Researcher: The target is mouse acyl-coenzyme A thioesterase 13: MSSMTQNLREVMKVMFKVPGFDRVLEKVTLVSAAPEKLICEMKVEEQHTNKLGTLHGGLTATLVDSISTMALMCTERGAPGVSVDMNITYMSPAKIGEEIVITAHILKQGKTLAFASVDLTNKTTGKLIAQGRHTKHLGN

The starting nanobody, numbered sequentially, is: QLQLVESGGGLVQAGGSMRLSCAASGSETDEFQGWHRQAPGKQRELVAAIILEGTLYDDSVKGRFTISRDNTKNTVYLQMNSLKVEDTAVYYCARLEFSGGFKLYWGQGTQVTVSS

Predicted structure:
Amino acid sequence: MSSMTQNLREVMKVMFKVPGFDRVLEKVTLVSAAPEKLICEMKVEEQHTNKLGTLHGGLTATLVDSISTMALMCTERGAPGVSVDMNITYMSPAKIGEEIVITAHILKQGKTLAFASVDLTNKTTGKLIAQGRHTKHLGN
Amino acid sequence: QLQLVESGGGLVQAGGSMRLSCAASGSETDEFQGWHRQAPGKQRELVAAIILEGTLYDDSVKGRFTISRDNTKNTVYLQMNSLKVEDTAVYYCARLEFSGGFKLYWGQGTQVTVSS
Repeated sequence: MSSMTQNLREVMKVMFKVPGFDRVLEKVTLVSAAPEKLICEMKVEEQHTNKLGTLHGGLTATLVDSISTMALMCTERGAPGVSVDMNITYMSPAKIGEEIVITAHILKQGKTLAFASVDLTNKTTGKLIAQGRHTKHLGN
Repeated sequence: QLQLVESGGGLVQAGGSMRLSCAASGSETDEFQGWHRQAPGKQRELVAAIILEGTLYDDSVKGRFTISRDNTKNTVYLQMNSLKVEDTAVYYCARLEFSGGFKLYWGQGTQVTVSS
């Protein structure tokens, strides 16, 4: 296990348990962290679902936002930045009991802007649940 | 590189108080700053942390320990009150730099011994 993966795993044990909105991600676990690529998993539970018992679209957006931001912070010049634009295409549902894989890539990191993608897939079937694009301003 | 130096440990009677300090050099990030402890034969465990604007305490120390920071001195403190024998451990400060790929730093540790 790389030192980056070990370090981020320690951060996630604390970061998603501090009181506040980010606790909705407390069940996310880190699979691997590398420069420009981050892989996480989460089992869909009742608290993650909409009224139909499927993964809430707002939580999908939160996963795209947070996991791509963590992927950006894993880069050599990484910083959390601020969101400029986020686009999410919802393709199929994820039901209670299903495990999803969240894969974030940094597509490009310029001086001022960073561009990331995030795929949510079903762990068992590989079916694409949702795909996001996230543009962040790196700022000063 | 970032260096962390703990101070303030020592011997104290149960019920007493002690303040640990962790001075840092070379880092300007403060997204995660925390204290862990390791008793003999046990795994290192989180005691208290400041992460962004929030704080987190292990249940065994809530109400007795307070973590704080002085950013002008780049120093994090752990105020320990109502100490118990089971608080005896080596205390390590930790800091995580989020910029540049999540670099986790540890201090050398300071011994806290609580006698009955």

All structures and binding effects here are computed, not measured.

Is the mutant with binder Gly100 to Arg and Phe102 to Leu, both in CDR3, favourable for binding?

Modeller: It looks neutral in the predictions, so the starting design stays. Arg100 gives up a backbone hydrogen bond to target Gly78. Leu102 loses target Val11 but keeps the nonpolar patch of Leu8, Met73 and Cys74, suggesting that a ring is dispensable there.

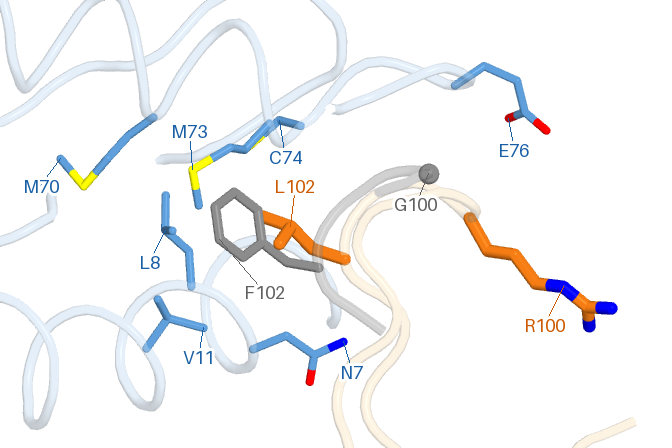
Gly100 to Arg and Phe102 to Leu, old side chains gray and new ones orange, with target Leu8, Met73 and Glu76 in blue. Only one of the repeated predictions is pictured each time, with dashes for its possible hydrogen bonds; a bond that most other predictions lack is treated as absent in the text.

Researcher: How do Ile51 to Leu in CDR2, with Phe98 to Tyr and Phe102 to Leu in CDR3, alter the interaction?

Modeller: The predicted interaction is enhanced, making this the running best. Leu51 keeps target Val14 but loses Met15 and Val18, while both CDR3 residues leave target Val11 and stay against Met73. These mostly lost contacts don't explain the gain.

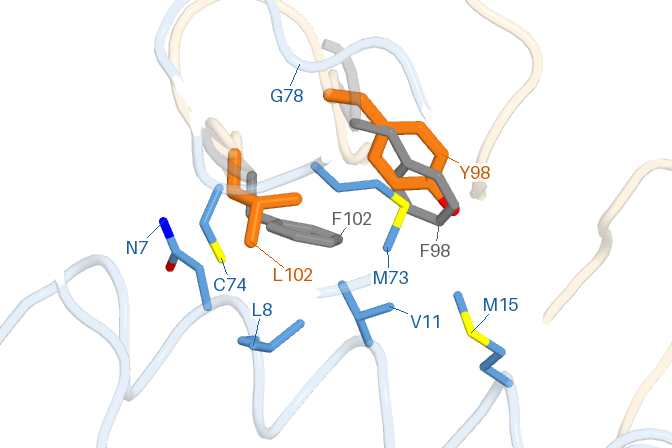
Phe98 to Tyr and Phe102 to Leu beside target Leu8, Val11 and Met73.

Researcher: What is the outcome of Leu56 to Tyr in CDR2 with Leu104 to Val in CDR3?

Modeller: Impaired binding is predicted, so neither is kept. Leu56 rested on target Val18, and Leu104 on target Asn7 and Glu10. The mutant cannot be placed reliably, leaving the cause unclear.

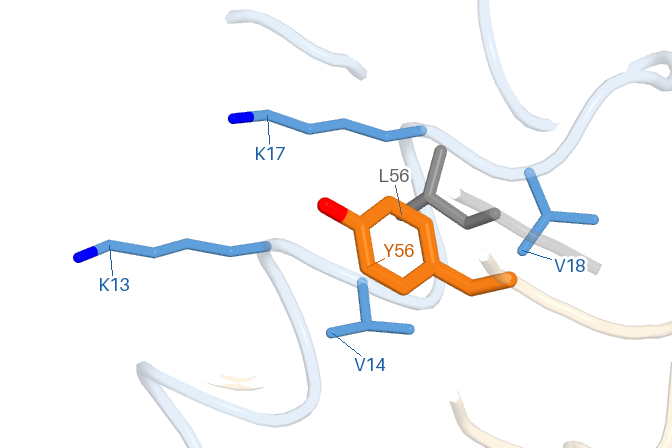
Leu56 to Tyr with target Val14, Lys17 and Val18.

Researcher: I need something at least as good as the running best. Does Gln33 to Tyr, with Gly100 to Asn and Leu102 to Ile, clear that bar?

Modeller: It is predicted to match the running best, which stays. Position 33, in CDR1, makes no lasting contact either way. Asn100 loses a backbone hydrogen bond to target Glu76, while Ile102 gains one to target Met73 and leaves Cys74.

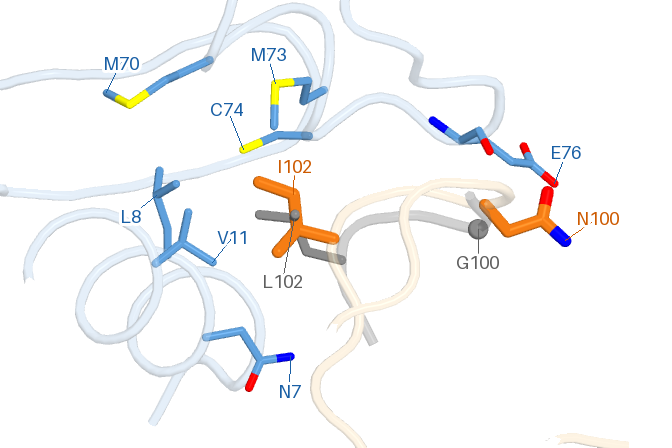
Gly100 to Asn and Leu102 to Ile near target Asn7, Met73 and Glu76.

Researcher: Does the mutant with Asp30 to Ser and Leu96 to Ala bind less well than the running best?

Modeller: No, it is expected to bind better, and both carry forward. Position 30 in CDR1 has no stable contact before or after. In CDR3, Leu96 pressed against target Val11, which alanine only grazes. Less crowding or the removal of a negative charge might help, but neither is isolated.

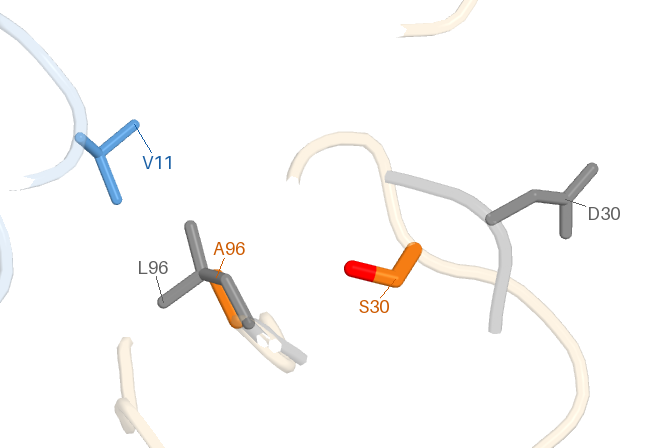
Asp30 to Ser and Leu96 to Ala with target Val11.

Researcher: How do Phe32 to Tyr in CDR1, with Ser99 to Met and Gly100 to Asn in CDR3, alter recognition?

Modeller: Predicted recognition worsens, so all are dropped. Tyr32 still meets target Val14, Met99 reaches target Ala79, and Asn100 switches its backbone bond from target Glu76 to Gly78. The binder shifts and its Leu102 and Leu104 lose some helix contacts, which may be the cost.

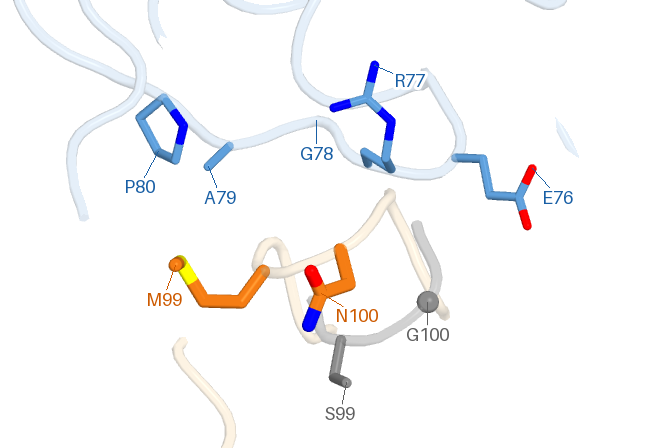
Ser99 to Met and Gly100 to Asn by target Glu76, Gly78 and Ala79, with the old binder laid onto the new pose.

Researcher: Is Phe32 to Ile with Leu104 to Val favourable or unfavourable?

Modeller: Favourable in the predictions, and both are kept. Ile32 holds on to target Val14. Val104 keeps target Asn7 but leaves Glu10, which the binder's framework Trp106 now meets. Smaller side chains may let the target helix settle more comfortably.

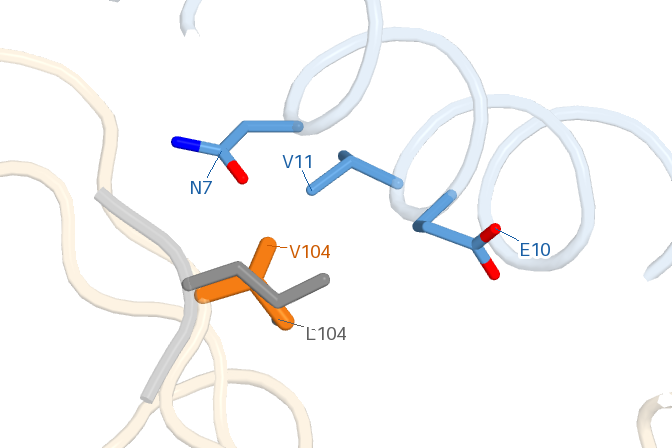
Leu104 to Val beside target Asn7, Glu10 and Val11.

Researcher: What does Leu102 to Ile alone do to the interaction?

Modeller: It strengthens the modelled interaction and joins the running best. Ile102 keeps the backbone bond to target Asn7 and the packing against Leu8 and Val11, but loses the Met73 bond and Cys74 contact. Its branching may fit better in this background, though the earlier mutant containing it was neutral.

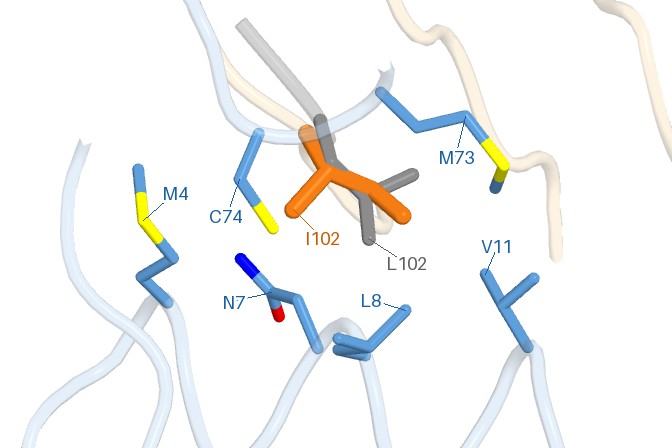
Leu102 to Ile among target Asn7, Leu8, Val11 and Met73.

Researcher: How would you characterise Gly101 to Tyr, in CDR3?

Modeller: Predicted binding is impaired, so glycine stays. Tyrosine keeps the backbone bond to target Thr75 and adds packing from Cys74 to Glu76 and on Met4. However, binder Gly100 loses its bond to target Glu76, and binder Glu53 approaches the like-charged target Asp22. The bulk may disturb the wider fit.

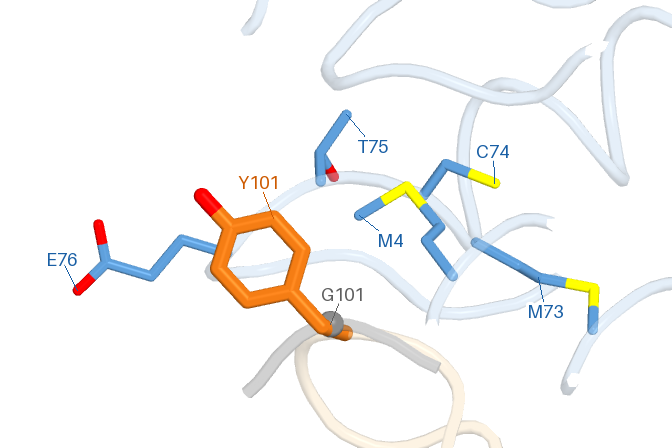
Gly101 to Tyr with target Met4, Cys74, Thr75 and Glu76.

Researcher: Is Gly54 to Lys, with Leu56 to Ala and Gly100 to Arg, at least as good as the running best?

Modeller: Yes, it is predicted to surpass it and takes its place. In CDR2, Lys54 lies against target Val18 and hydrogen-bonds to the Pro19 backbone, where glycine had no lasting contact. Ala56 trades target Val14 for Lys17, and Arg100 loses the backbone bond to target Glu76. The lysine anchor plausibly helps, but is not isolated.

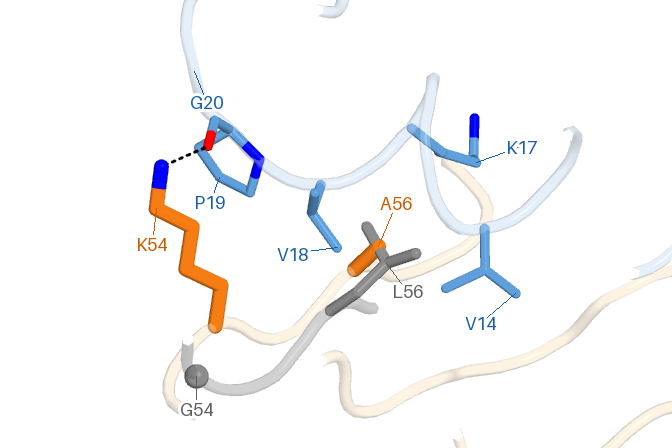
Gly54 to Lys and Leu56 to Ala near target Lys17, Val18 and Pro19.

Researcher: Does Ala56 to Tyr with Arg100 to Asn weaken binding?

Modeller: No, computed binding is about as good, and the running best stands. Tyr56 covers target Lys17 and Val18 as alanine does, and Asn100, like arginine, only brushes target Glu76.

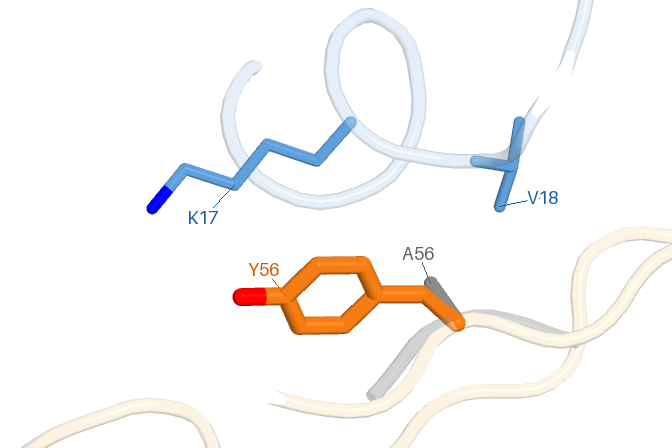
Ala56 to Tyr beside target Lys17 and Val18.

Researcher: How does Ala56 to Val with Arg100 to Asn affect recognition?

Modeller: Predicted recognition is essentially unchanged, so neither is adopted. Val56 also meets target Lys17 and Val18, suggesting a site tolerant of different sizes. Asn100 gains a backbone bond to target Gly78 without net benefit.

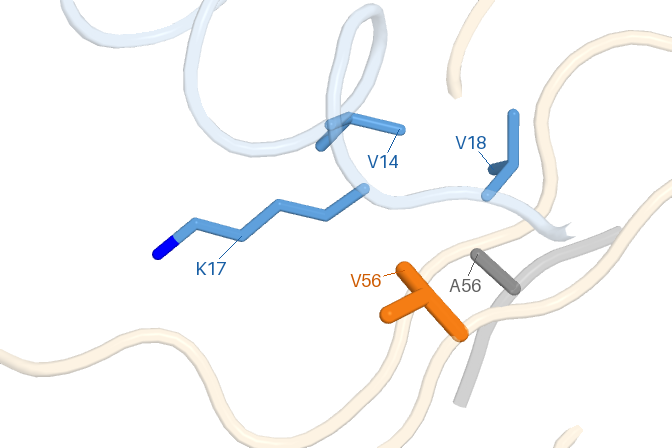
Ala56 to Val beside target Val14, Lys17 and Val18.

Researcher: Are Lys54 to Ile, Ala96 to Leu and Ile102 to Phe favourable together?

Modeller: They are predicted to be unfavourable and are set aside. Ile54 still touches target Val18, but its side chain cannot hydrogen-bond to Pro19. Leu96 presses on target Glu10 and Val11, and Phe102 adds target Met73. The lost bond or the extra bulk could be responsible.

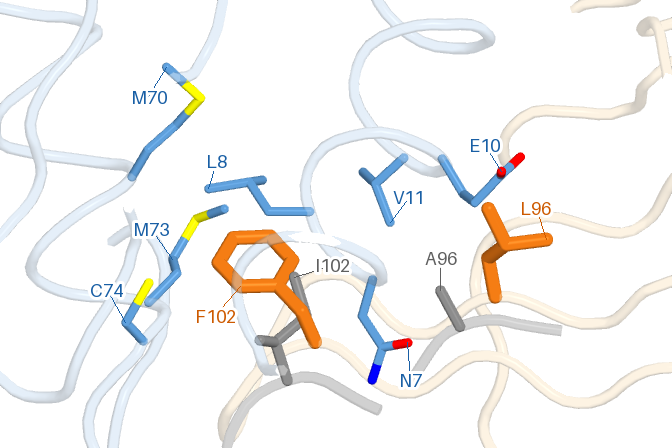
Ala96 to Leu and Ile102 to Phe near target Glu10, Val11 and Met73.

Researcher: How do Ala49 to Lys, Lys54 to Ala and Tyr98 to Asp change the interaction?

Modeller: The predicted interaction is greatly diminished, and none is kept. Ala49, in CDR2, sat against target Val14, Tyr98 against target Met73 and Gly78, and Lys54 bonded to target Pro19. No dependable pose emerges, so I can only infer that charges suit those nonpolar contacts poorly.

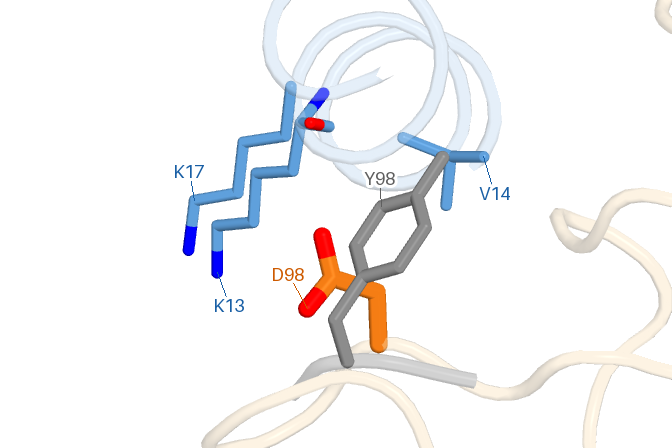
Tyr98 to Asp with target Lys13, Val14 and Lys17, the old binder laid onto the new pose.

Researcher: What is the binding outcome of Glu31 to Phe with Ala56 to Tyr?

Modeller: Slightly improved binding is predicted, and this becomes the running best. In CDR1, Glu31 had no lasting contact, whereas Phe31 reaches the hydrophobic target residues Val11 and Met73. Tyr56 keeps target Lys17 and Val18, and binder Tyr98 gains target Ala79 and Pro80. The added nonpolar packing may account for it.

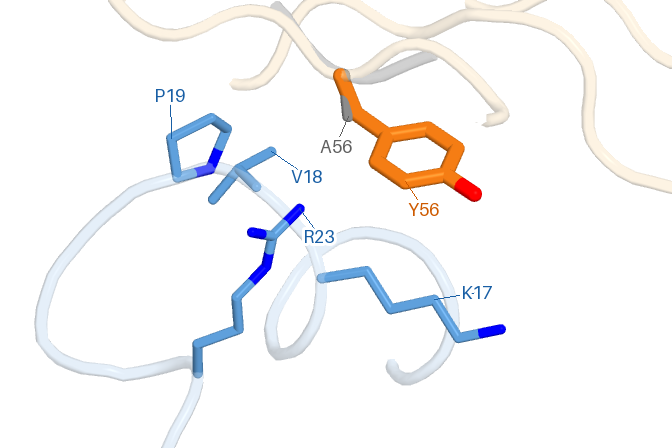
Ala56 to Tyr with target Lys17, Val18, Pro19 and Arg23.

Researcher: Does Phe31 to Leu, with Thr55 to Leu and Ser99 to Gln, at least match the running best?

Modeller: No, it falls slightly short in the predictions and is dropped. Leu31 keeps target Met73 but loses Val11, and binder Tyr98 slips off target Met73. Binder positions 55, in CDR2, and 99 only skim the target either way, so thinner packing is a plausible cause.

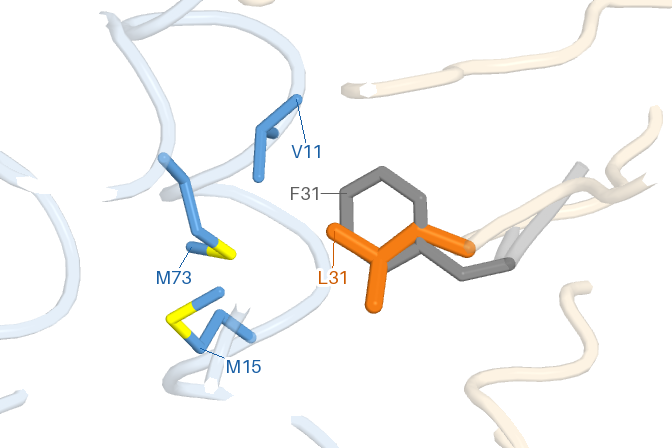
Phe31 to Leu near target Val11, Met15 and Met73.

Researcher: Does the mutant with Ala96 to Val, Gly101 to Glu and Ile102 to Ser bind less well?

Modeller: Yes, far less well by prediction, so the running best stays. Val96 meets target Val11, and Glu101 exchanges the bond to target Thr75 for bonds to Ser3 and Asn7. Small, polar Ser102 loses its backbone bond to target Asn7 and hardly reaches Leu8, Met73 or Cys74, probably leaving that patch poorly covered.

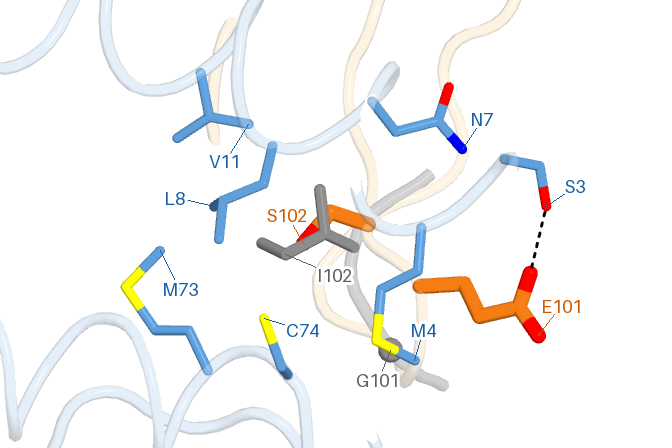
Gly101 to Glu and Ile102 to Ser with target Ser3, Asn7, Leu8 and Met73.

Researcher: How do Phe31 to Glu, Leu51 to His and Lys54 to Tyr alter recognition?

Modeller: Modelled recognition worsens slightly, and none carries forward. Glu31 lets go of target Val11 and Met73, His51 loses target Met15, and Tyr54 rests on target Pro19 without the hydrogen bond. Binder Ile102 also loses its bond to target Asn7. Any of these could contribute.

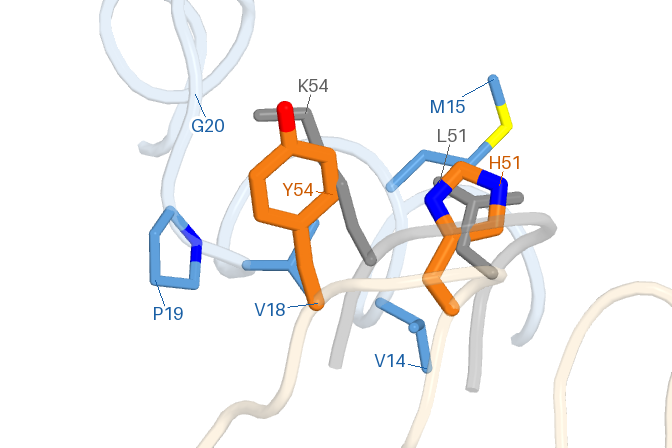
Leu51 to His and Lys54 to Tyr beside target Met15, Val18 and Pro19.

Researcher: Which design is best overall?

Modeller: The one completed by Glu31 to Phe and Ala56 to Tyr, which also carries Ser30, Ile32, Leu51, Lys54, Ala96, Tyr98, Arg100, Ile102 and Val104. It has a confidently modelled interface and is predicted to bind far better than the start: QLQLVESGGGLVQAGGSMRLSCAASGSETSFIQGWHRQAPGKQRELVAAILLEKTYYDDSVKGRFTISRDNTKNTVYLQMNSLKVEDTAVYYCARAEYSRGIKVYWGQGTQVTVSS

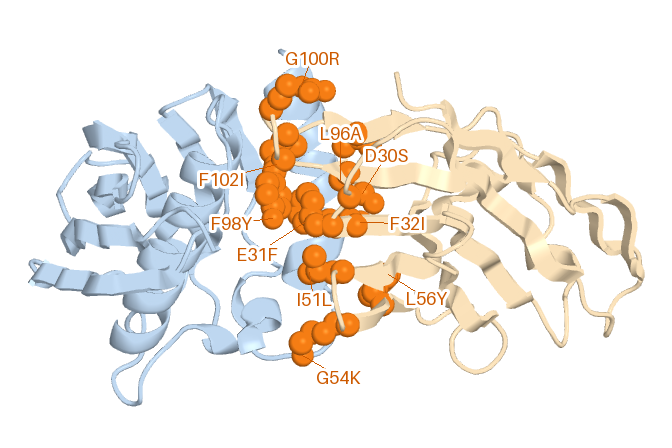
The whole final complex, target pale blue and binder pale orange, with side chains that differ from the start as orange spheres.

Researcher: What does this target want from a binder?

Modeller: The predictions favour nonpolar cover for its helices. Binder Ile102 sits on target Leu8, Met73 and Cys74, with a backbone bond to Asn7. Aromatic rings at binder positions 31 and 98 share target Met73, while binder Ile32, Leu46, Ala49 and Leu51 cover target Val11, Val14, Met15 and Val18.

At the target's loops, they favour binder Lys54 bonding to the target Pro19 backbone, and binder Gly101 against target Thr75. Compact side chains at binder positions 96 and 104 accompany gains, though only alongside other replacements, and positions 56 and 100 accept several residues depending on their surroundings.

They argue against bulk at binder position 101 and, from combined replacements only, against charges at 49 and 98 or a small polar residue at 102. Extra contacts alone do not ensure better predicted binding.